# Tuning a nanobody against a four-helix bundle

The target is a four-helix bundle protein from Bacteroidota, or possibly one domain of it: MAFSNFKKWAAYAKSFKLATDIFRLSISFPKEEKYSLTDQVRRSSRSVCANLAEAFWKRRYPKHFVSKLTDCAGENAETQVWLDFALQSGYITEESHNALTRQAEEVGRLLTWMMNNPQQFELRK

The starting binder is a nanobody: EVQLVESGGGLVQPGGSLTLSCAASGSKFIIQFMAWYRQAPGKKRELVAGIFISGRTYYMDSVKGRFTISRDNAKNSVYLQMNSLRAEDTAVYYCTAYERDFETGTLTLYWGQGTLVTVSS

Folding the sequences together gives this model.
């Protein structure tokens, strides 16, 4: 069990890398998207990380823990939708889209496992 | 497996209004995002508006302020209120939905059959 720091969670590490990869790739997105697609995909990918940190402090209450992880899963799925739009708009290559989508799917699987196994994250009684 | 049923298309004068409706059925998981695409003859399909289960919305620039998307999460239904319609809004409008598999994290995109909106003077 990772009792000391949410930063050691695989879901956090993978979602953080995904968010930073998206940031770097999105630097080249058109200026017209600054307050739309670019802003949205950066926000949603970073929110996964922030909500994981919040879930860490909710481990005492399993229902609250799972509820916050559901928020993480929602933001992660939103990120995938924005990546699909970035591909359709020609802002990213198919190769980049495939790589980022695989990362997001891995994050999604990790979040799902955590939501289905909240007892693995409980604080000691 | 998700089935999308659209309604509300038709013929309308410029400046008029229509409401498109779409209901998703047969979903096994969460419908994360619902949206309307449109395609005019000889043109590329384009995303018009979308709404996430959280309520967060997206609109293409040319419809901002004229179109409003909303959804009823309990019914998995999405609505597009189209006001101040213009000739260039003439197209087949397709309802779409992204279903999120909570076991794998995979999103699957489903399409409706489309509903014709004609704006003619």
């Amino acid at each position: 069990m990772a009792f000391s720091n949410f930063k050691k969670w695989a879901a956090y590490a993978k979602s953080f890398k995904l968010a930073t990869d998206i940031f770097r790739l999105s630097i080249s997105f058109p200026k017209e998207e600054k307050y739309s697609l670019t802003d949205q995909v950066r926000r949603s990918s970073r929110s996964v990380c922030a909500n994981l940190a919040e879930a860490f402090w909710k481990r005492r209450y399993p229902k609250h823990f799972v509820s916050k992880l559901t928020d993480c899963a929602g933001e992660n799925a939103e990120t995938q939708v924005w990546l699909d739009f970035a591909l359709q708009s020609g802002y990213i290559t198919e190769e980049s889209h495939n790589a980022l989508t695989r990362q997001a799917e891995e994050v999604g699987r990790l979040l799902t496992w955590m939501m289905n196994n909240p007892q693995q994250f409980e604080l000691r009684k | 497996e998700v089935q999308l049923v659209e309604s509300g298309g038709g013929l309308v004068q410029p400046g008029g209004s229509l409401t498109l409706s779409c209901a998703a059925s047969g979903s096994k998981f969460i419908i994360q995002f619902m949206a309307w695409y449109r395609q005019a003859p000889g043109k590329k399909r384009e995303l018009v508006a979308g709404i996430f289960i959280s309520g967060r919305t997206y609109y293409m620039d040319s419809v901002k302020g004229r179109f409003t998307i909303s959804r009823d999460n309990a019914k998995n239904s999405v609505y597009l209120q189209m006001n101040s319609l213009r000739a260039e809004d003439t197209a087949v409008y397709y309802c779409t939905a992204y279903e999120r598999d909570f076991e794998t994290g995979t999103l699957t995109l489903y399409w409706g059959q489309g509903t014709l909106v004609t704006v003619s003077s």

The site is mostly helical, centred on the target's stretch from T70 to S89. Small residues (A73, G74, A77) lead into a hydrophobic patch (V81, W82, F85) bordered by the acidic E78 and D84, with E33, Q40 and T112 on neighbouring helices.

All structures here are computed, and every effect on binding is a call made from a modelled interface, with nothing measured. Numbering runs sequentially along each chain rather than following an antibody scheme. Each candidate is built on the best design so far, the baseline, and compared with it.

## 1. R100L

Briefly: what does R100L do to binding?

Prediction: It improves it.

In the binder's CDR3 loop, arginine rests against target A73, whereas leucine settles against A77. A compact hydrophobic side chain probably suits this alanine-rich surface better than a long, charged one. R100L joins the baseline.

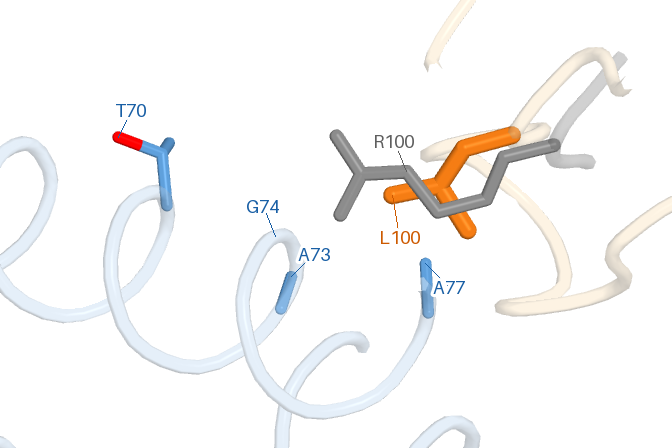
R100L beside target T70, A73, G74 and A77, with the old side chain in gray, the new one in orange and target residues in blue. These views use one predicted model apiece and draw its polar contacts as dashes; the text follows the consensus of the predictions, so the two can differ.

## 2. R56Y and L109K

Do R56Y and L109K improve complementarity with the target?

Prediction: Yes, binding improves.

In CDR2, R56 forms a salt bridge with target E78 but sits near the target's positive R43. Tyrosine trades both for packing against Q40 and W82. In CDR3, L109 has no stable contact, and lysine only grazes target D84.

Elsewhere, binder Y37 and the backbone of R45 engage target Q88, and binder Y58 gains a hydrogen bond to target E33. Relief of charge repulsion may contribute, though neither change is tested alone. Both carry forward.

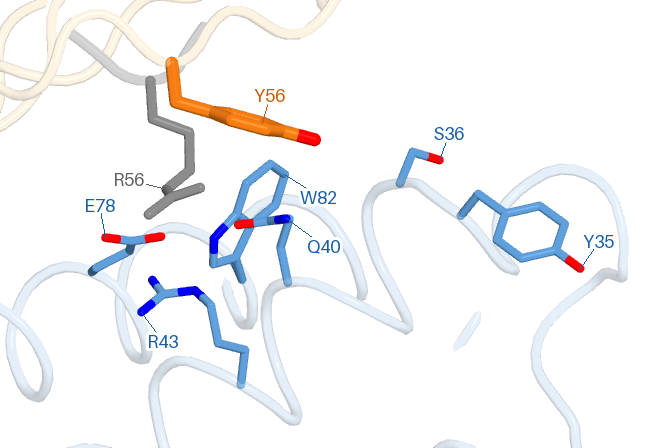
R56Y with target Q40, R43, E78 and W82.

## 3. E99R and L100R

Do E99R and L100R leave binding unchanged?

Prediction: No, binding goes down.

CDR3 position 99 makes no lasting contact as either residue. L100, which reaches target A73 and A77 in this baseline, gives way to an arginine touching only A73, and binder F102 loses its own contact with A73. Reduced packing is a plausible cause, although the added positive charge could also matter. The baseline stays.

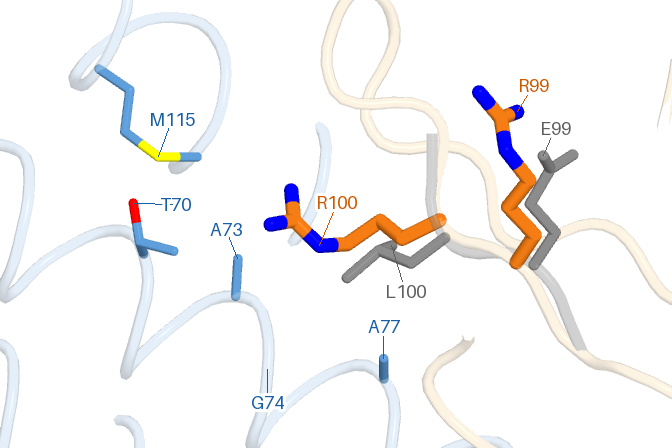
E99R and L100R with target T70, A73, G74, A77 and M115.

## 4. Y56E

In short, how does Y56E affect binding?

Prediction: It impairs it.

Glutamate forms a hydrogen bond with target Q40 and a salt bridge with R43, but lies close to the negative E78. The ring's packing on target W82 disappears, as does binder Y58's on target E33. With opposite target charges side by side, either charge at position 56 seems to meet some repulsion. Tyrosine stays.

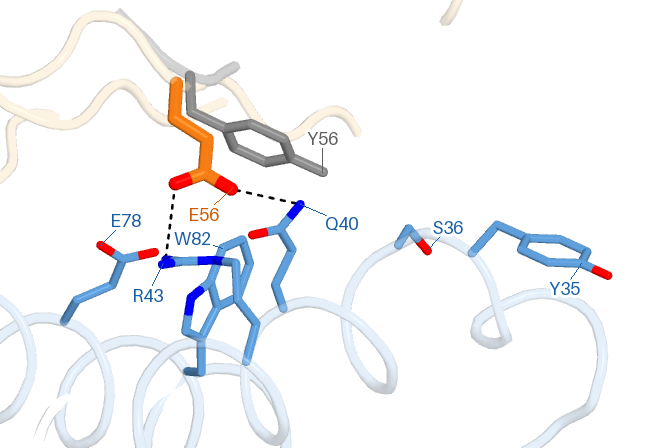
Y56E with target Q40, R43, E78 and W82.

## 5. L100R

Does L100R on its own improve the fit to the target?

Prediction: No, binding worsens.

Arginine again keeps target A73 and gives up A77. Binder F102 also comes away from A73, and Y58 stops packing against target E33. This reversal is costly even without E99R, supporting the idea that the alanines favor a nonpolar partner. Leucine is retained.

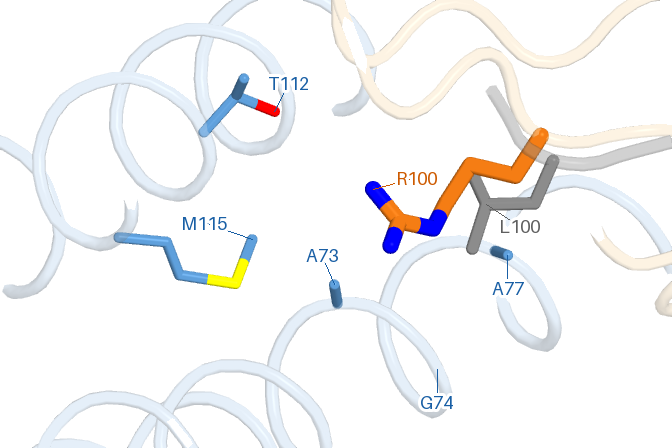
L100R with target A73, G74, A77, T112 and M115.

## 6. Q32Y

Is binding the same after Q32Y?

Prediction: No, it goes down.

In CDR1, glutamine lies against target A77. Tyrosine meets G74 instead, and binder F102 loses touch with target A73. The rigid ring may be hard to accommodate without disturbing CDR3. The change is dropped.

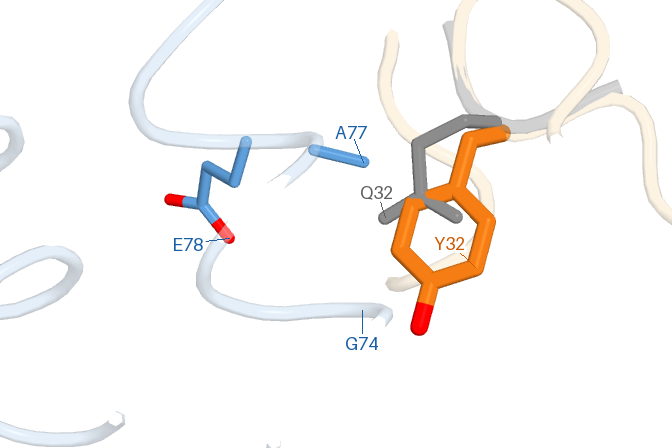
Q32Y with target G74, A77 and E78.

## 7. Q32T

Briefly: what does Q32T mean for binding?

Prediction: It weakens it.

Threonine loses glutamine's contact with target A77 and finds no stable replacement. It is still polar, but probably too short to reach the helix. Q32 remains.

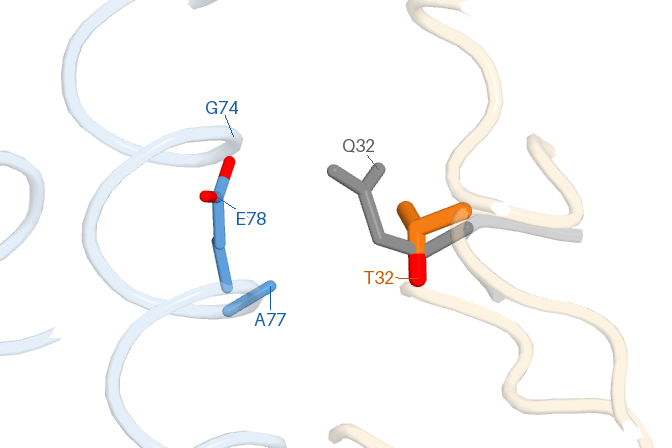
Q32T with target G74, A77 and E78.

## 8. Y58S and F102P

Do Y58S and F102P make the interface more complementary?

Prediction: No, binding becomes far worse.

In the baseline, CDR2's Y58 hydrogen-bonds to target E33 and nestles against L37, W82 and F85, while CDR3's F102 covers target T70 and A73. The candidate cannot be placed reliably on the target, so its new contacts are unknown.

Losing both rings probably strips away much of the packing, and proline may also distort CDR3. The two effects cannot be separated, and neither change is kept.

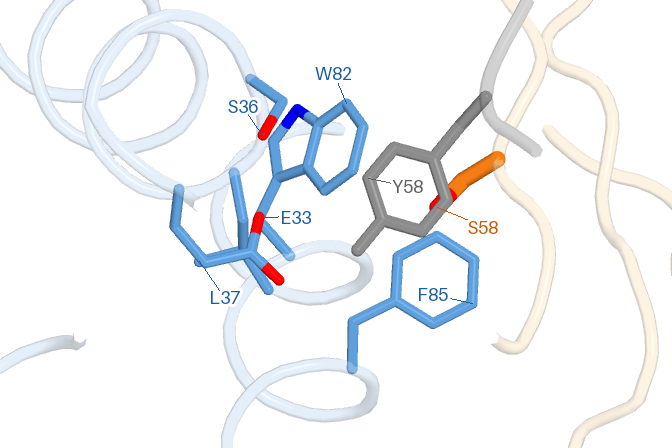
Y58S with target E33, S36, L37, W82 and F85.

## 9. Y98F

Does Y98F leave binding as it is?

Prediction: No, binding drops.

This CDR3 tyrosine touches target V81 and D84 and hydrogen-bonds to the latter. Phenylalanine keeps only V81. Since the two side chains differ by just a hydroxyl, its bond to the aspartate appears to matter. Y98 stays.

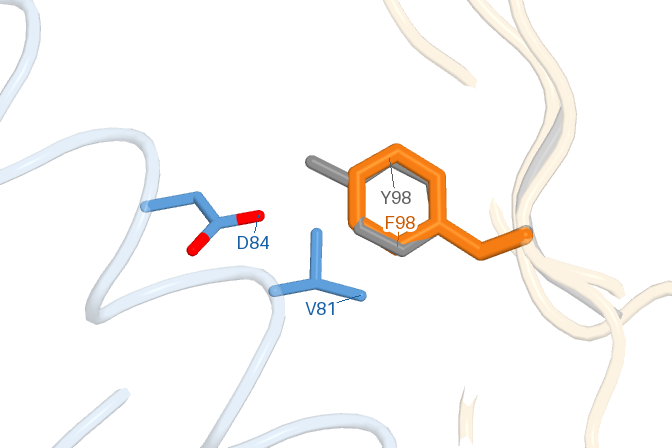
Y98F with target V81 and D84.

## 10. Y56W

Put simply, what is the effect of Y56W on binding?

Prediction: It impairs it.

Tryptophan meets target Q40 and W82, just as tyrosine does. However, nearby binder Y58 loses its hydrogen bond to target E33 and its packing against E33 and F85. The larger ring may keep its own partners at its neighbour's expense. The baseline holds.

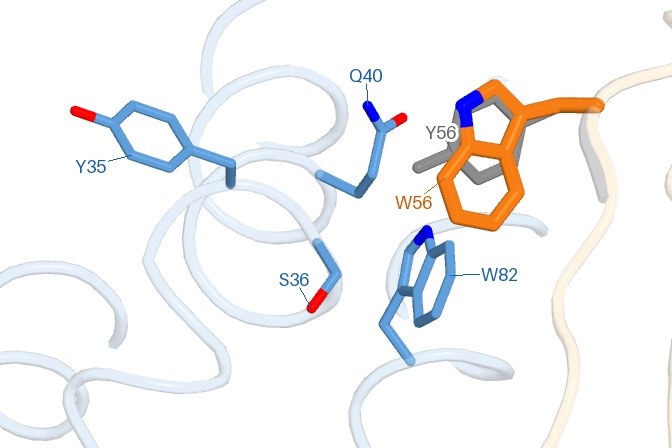
Y56W with target Y35, S36, Q40 and W82.

## 11. Q32N and Y56R

Do Q32N and Y56R give a better match to the target?

Prediction: No, binding worsens.

Asparagine, one carbon shorter than glutamine, only brushes target G74, A77 and E78 instead of resting on A77. Arginine exchanges tyrosine's packing for the salt bridge to target E78 and the unfavorable closeness to R43. Binder Y58 also loses packing on target E33. Either change could be responsible, and both are set aside.

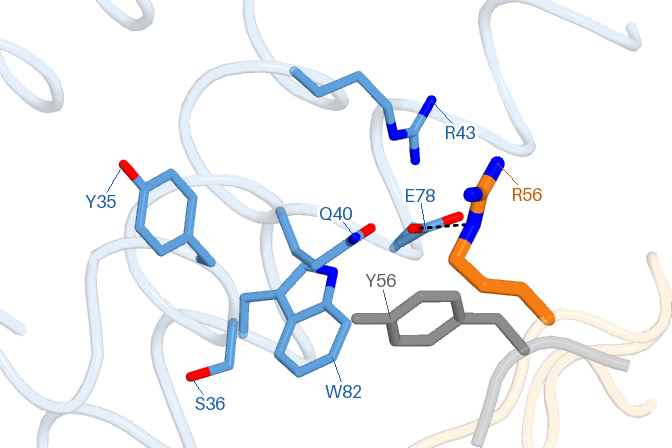
Y56R with target Q40, R43, E78 and W82.

## 12. Q32F

Is binding unaffected by Q32F?

Prediction: No, it goes down.

Phenylalanine spreads beyond target A77 onto G74, E78 and V81. Meanwhile, binder Y58 loses packing on target E33, and binder L100 on target A73. As with tyrosine here, a ring seems to unsettle other parts of the interface, so wider local contact need not mean a better design. Glutamine is kept.

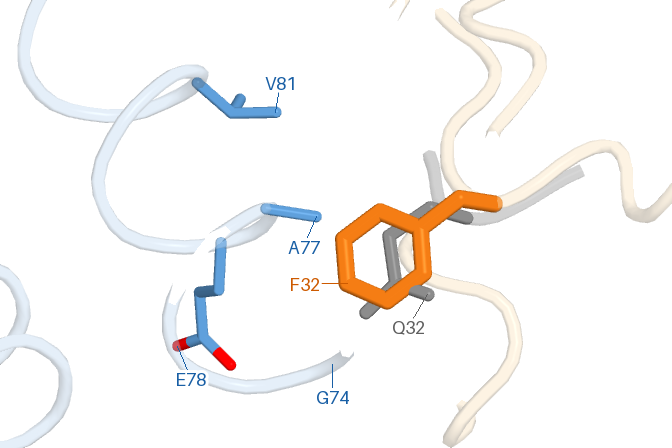
Q32F with target G74, A77, E78 and V81.

## 13. F33V

Briefly: how does F33V affect binding?

Prediction: It improves it.

In CDR1, F33 touches target V81 and F85. Valine keeps V81, while binder F52 picks up F85. The smaller side chain may leave room for that ring to settle onto the hydrophobic patch. F33V joins the baseline.

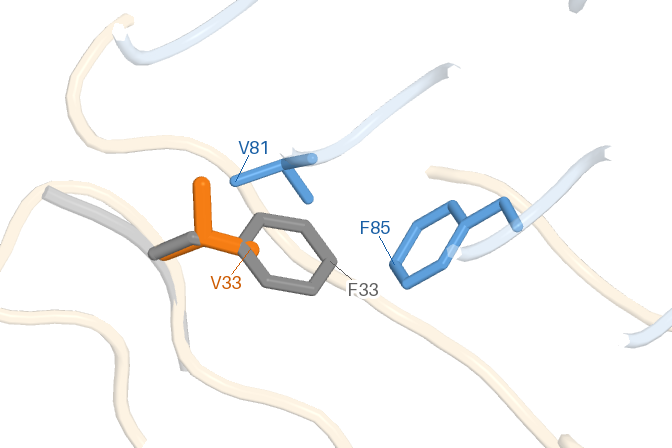
F33V with target V81 and F85.

## 14. L100V and G105H

Do L100V and G105H improve complementarity at the interface?

Prediction: No, binding becomes far worse.

Where leucine spans target A73 and A77, valine scarcely reaches A77. Also in CDR3, G105 hydrogen-bonds to target T112 through its backbone. Histidine still bonds to T112 and adds packing on M115, while binder Y98 gains target F85 and binder K109 forms a salt bridge with target D84.

Lost leucine packing or lost glycine flexibility may outweigh these gains, but the contacts do not readily explain so large a drop. Neither change carries forward.

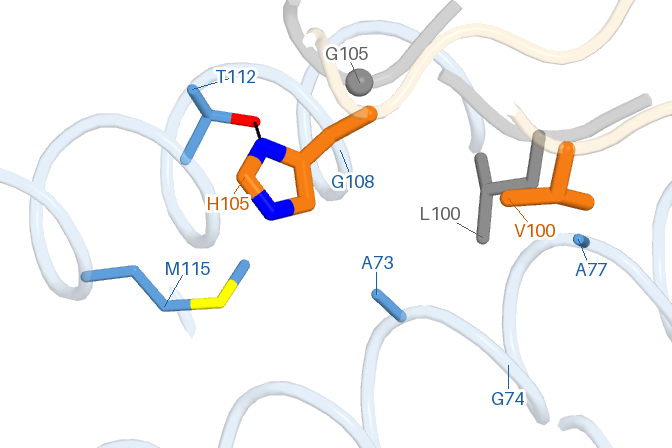
L100V and G105H with target A73, A77, T112 and M115.

## 15. V33I and L100V

Do V33I and L100V leave binding unchanged?

Prediction: No, binding goes down.

Isoleucine at 33 touches target V81, as valine does. V100 holds target A77 but loses A73, and binder Y98 no longer packs against target D84. Shorter reach at 100 would fit both candidates containing L100V, though neither isolates it. The baseline stays.

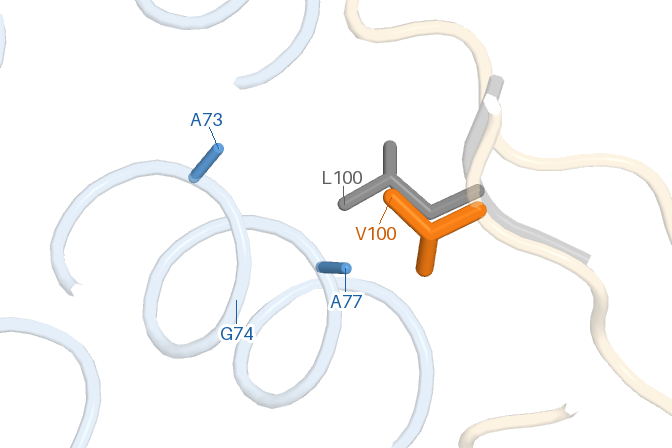
L100V with target A73, G74 and A77.

## What this target wants

The best design is candidate 13, carrying F33V, R56Y, R100L and L109K: EVQLVESGGGLVQPGGSLTLSCAASGSKFIIQVMAWYRQAPGKKRELVAGIFISGYTYYMDSVKGRFTISRDNAKNSVYLQMNSLRAEDTAVYYCTAYELDFETGTLTKYWGQGTLVTVSS

Its interface is modelled with confidence, and it is predicted to bind far better than the starting nanobody.

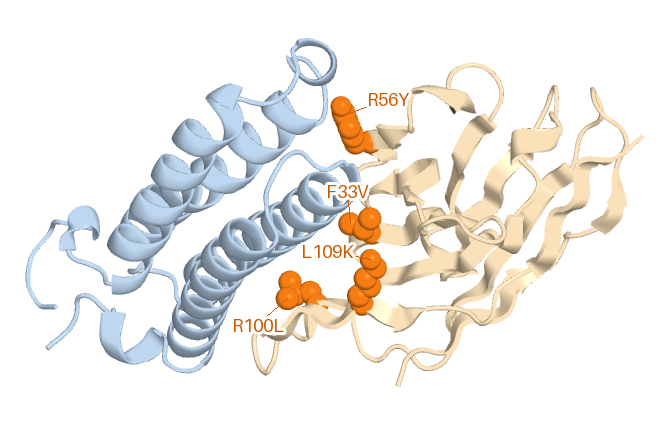
The whole final complex, with the target in pale blue, the binder in pale orange and side chains that differ from the start as orange spheres.

The predictions favor aromatic side chains around the target's V81, W82 and F85. Binder F52 covers that patch, while Y58 and Y98 combine packing with hydrogen bonds to target E33 and D84, respectively. At binder position 33, a small hydrophobic valine does better than another ring. At 56, near the target's opposing R43 and E78, neutral tyrosine is favored over a charge or the bulkier tryptophan.

Over target A73 and A77, the predictions favor leucine at binder position 100, accompanied by F102 and L107. Glutamine remains the best residue tried at 32, although it is not among the final design's steady contacts. The separate value of K109 is unknown.

The changes to avoid, by these predictions, are arginine at 100, rings or shorter side chains at 32, and removal of the Y98 hydroxyl. The largest computed losses come from Y58S with F102P and from L100V with G105H. Throughout, a change is best judged by what happens to its neighbours' contacts as well as its own.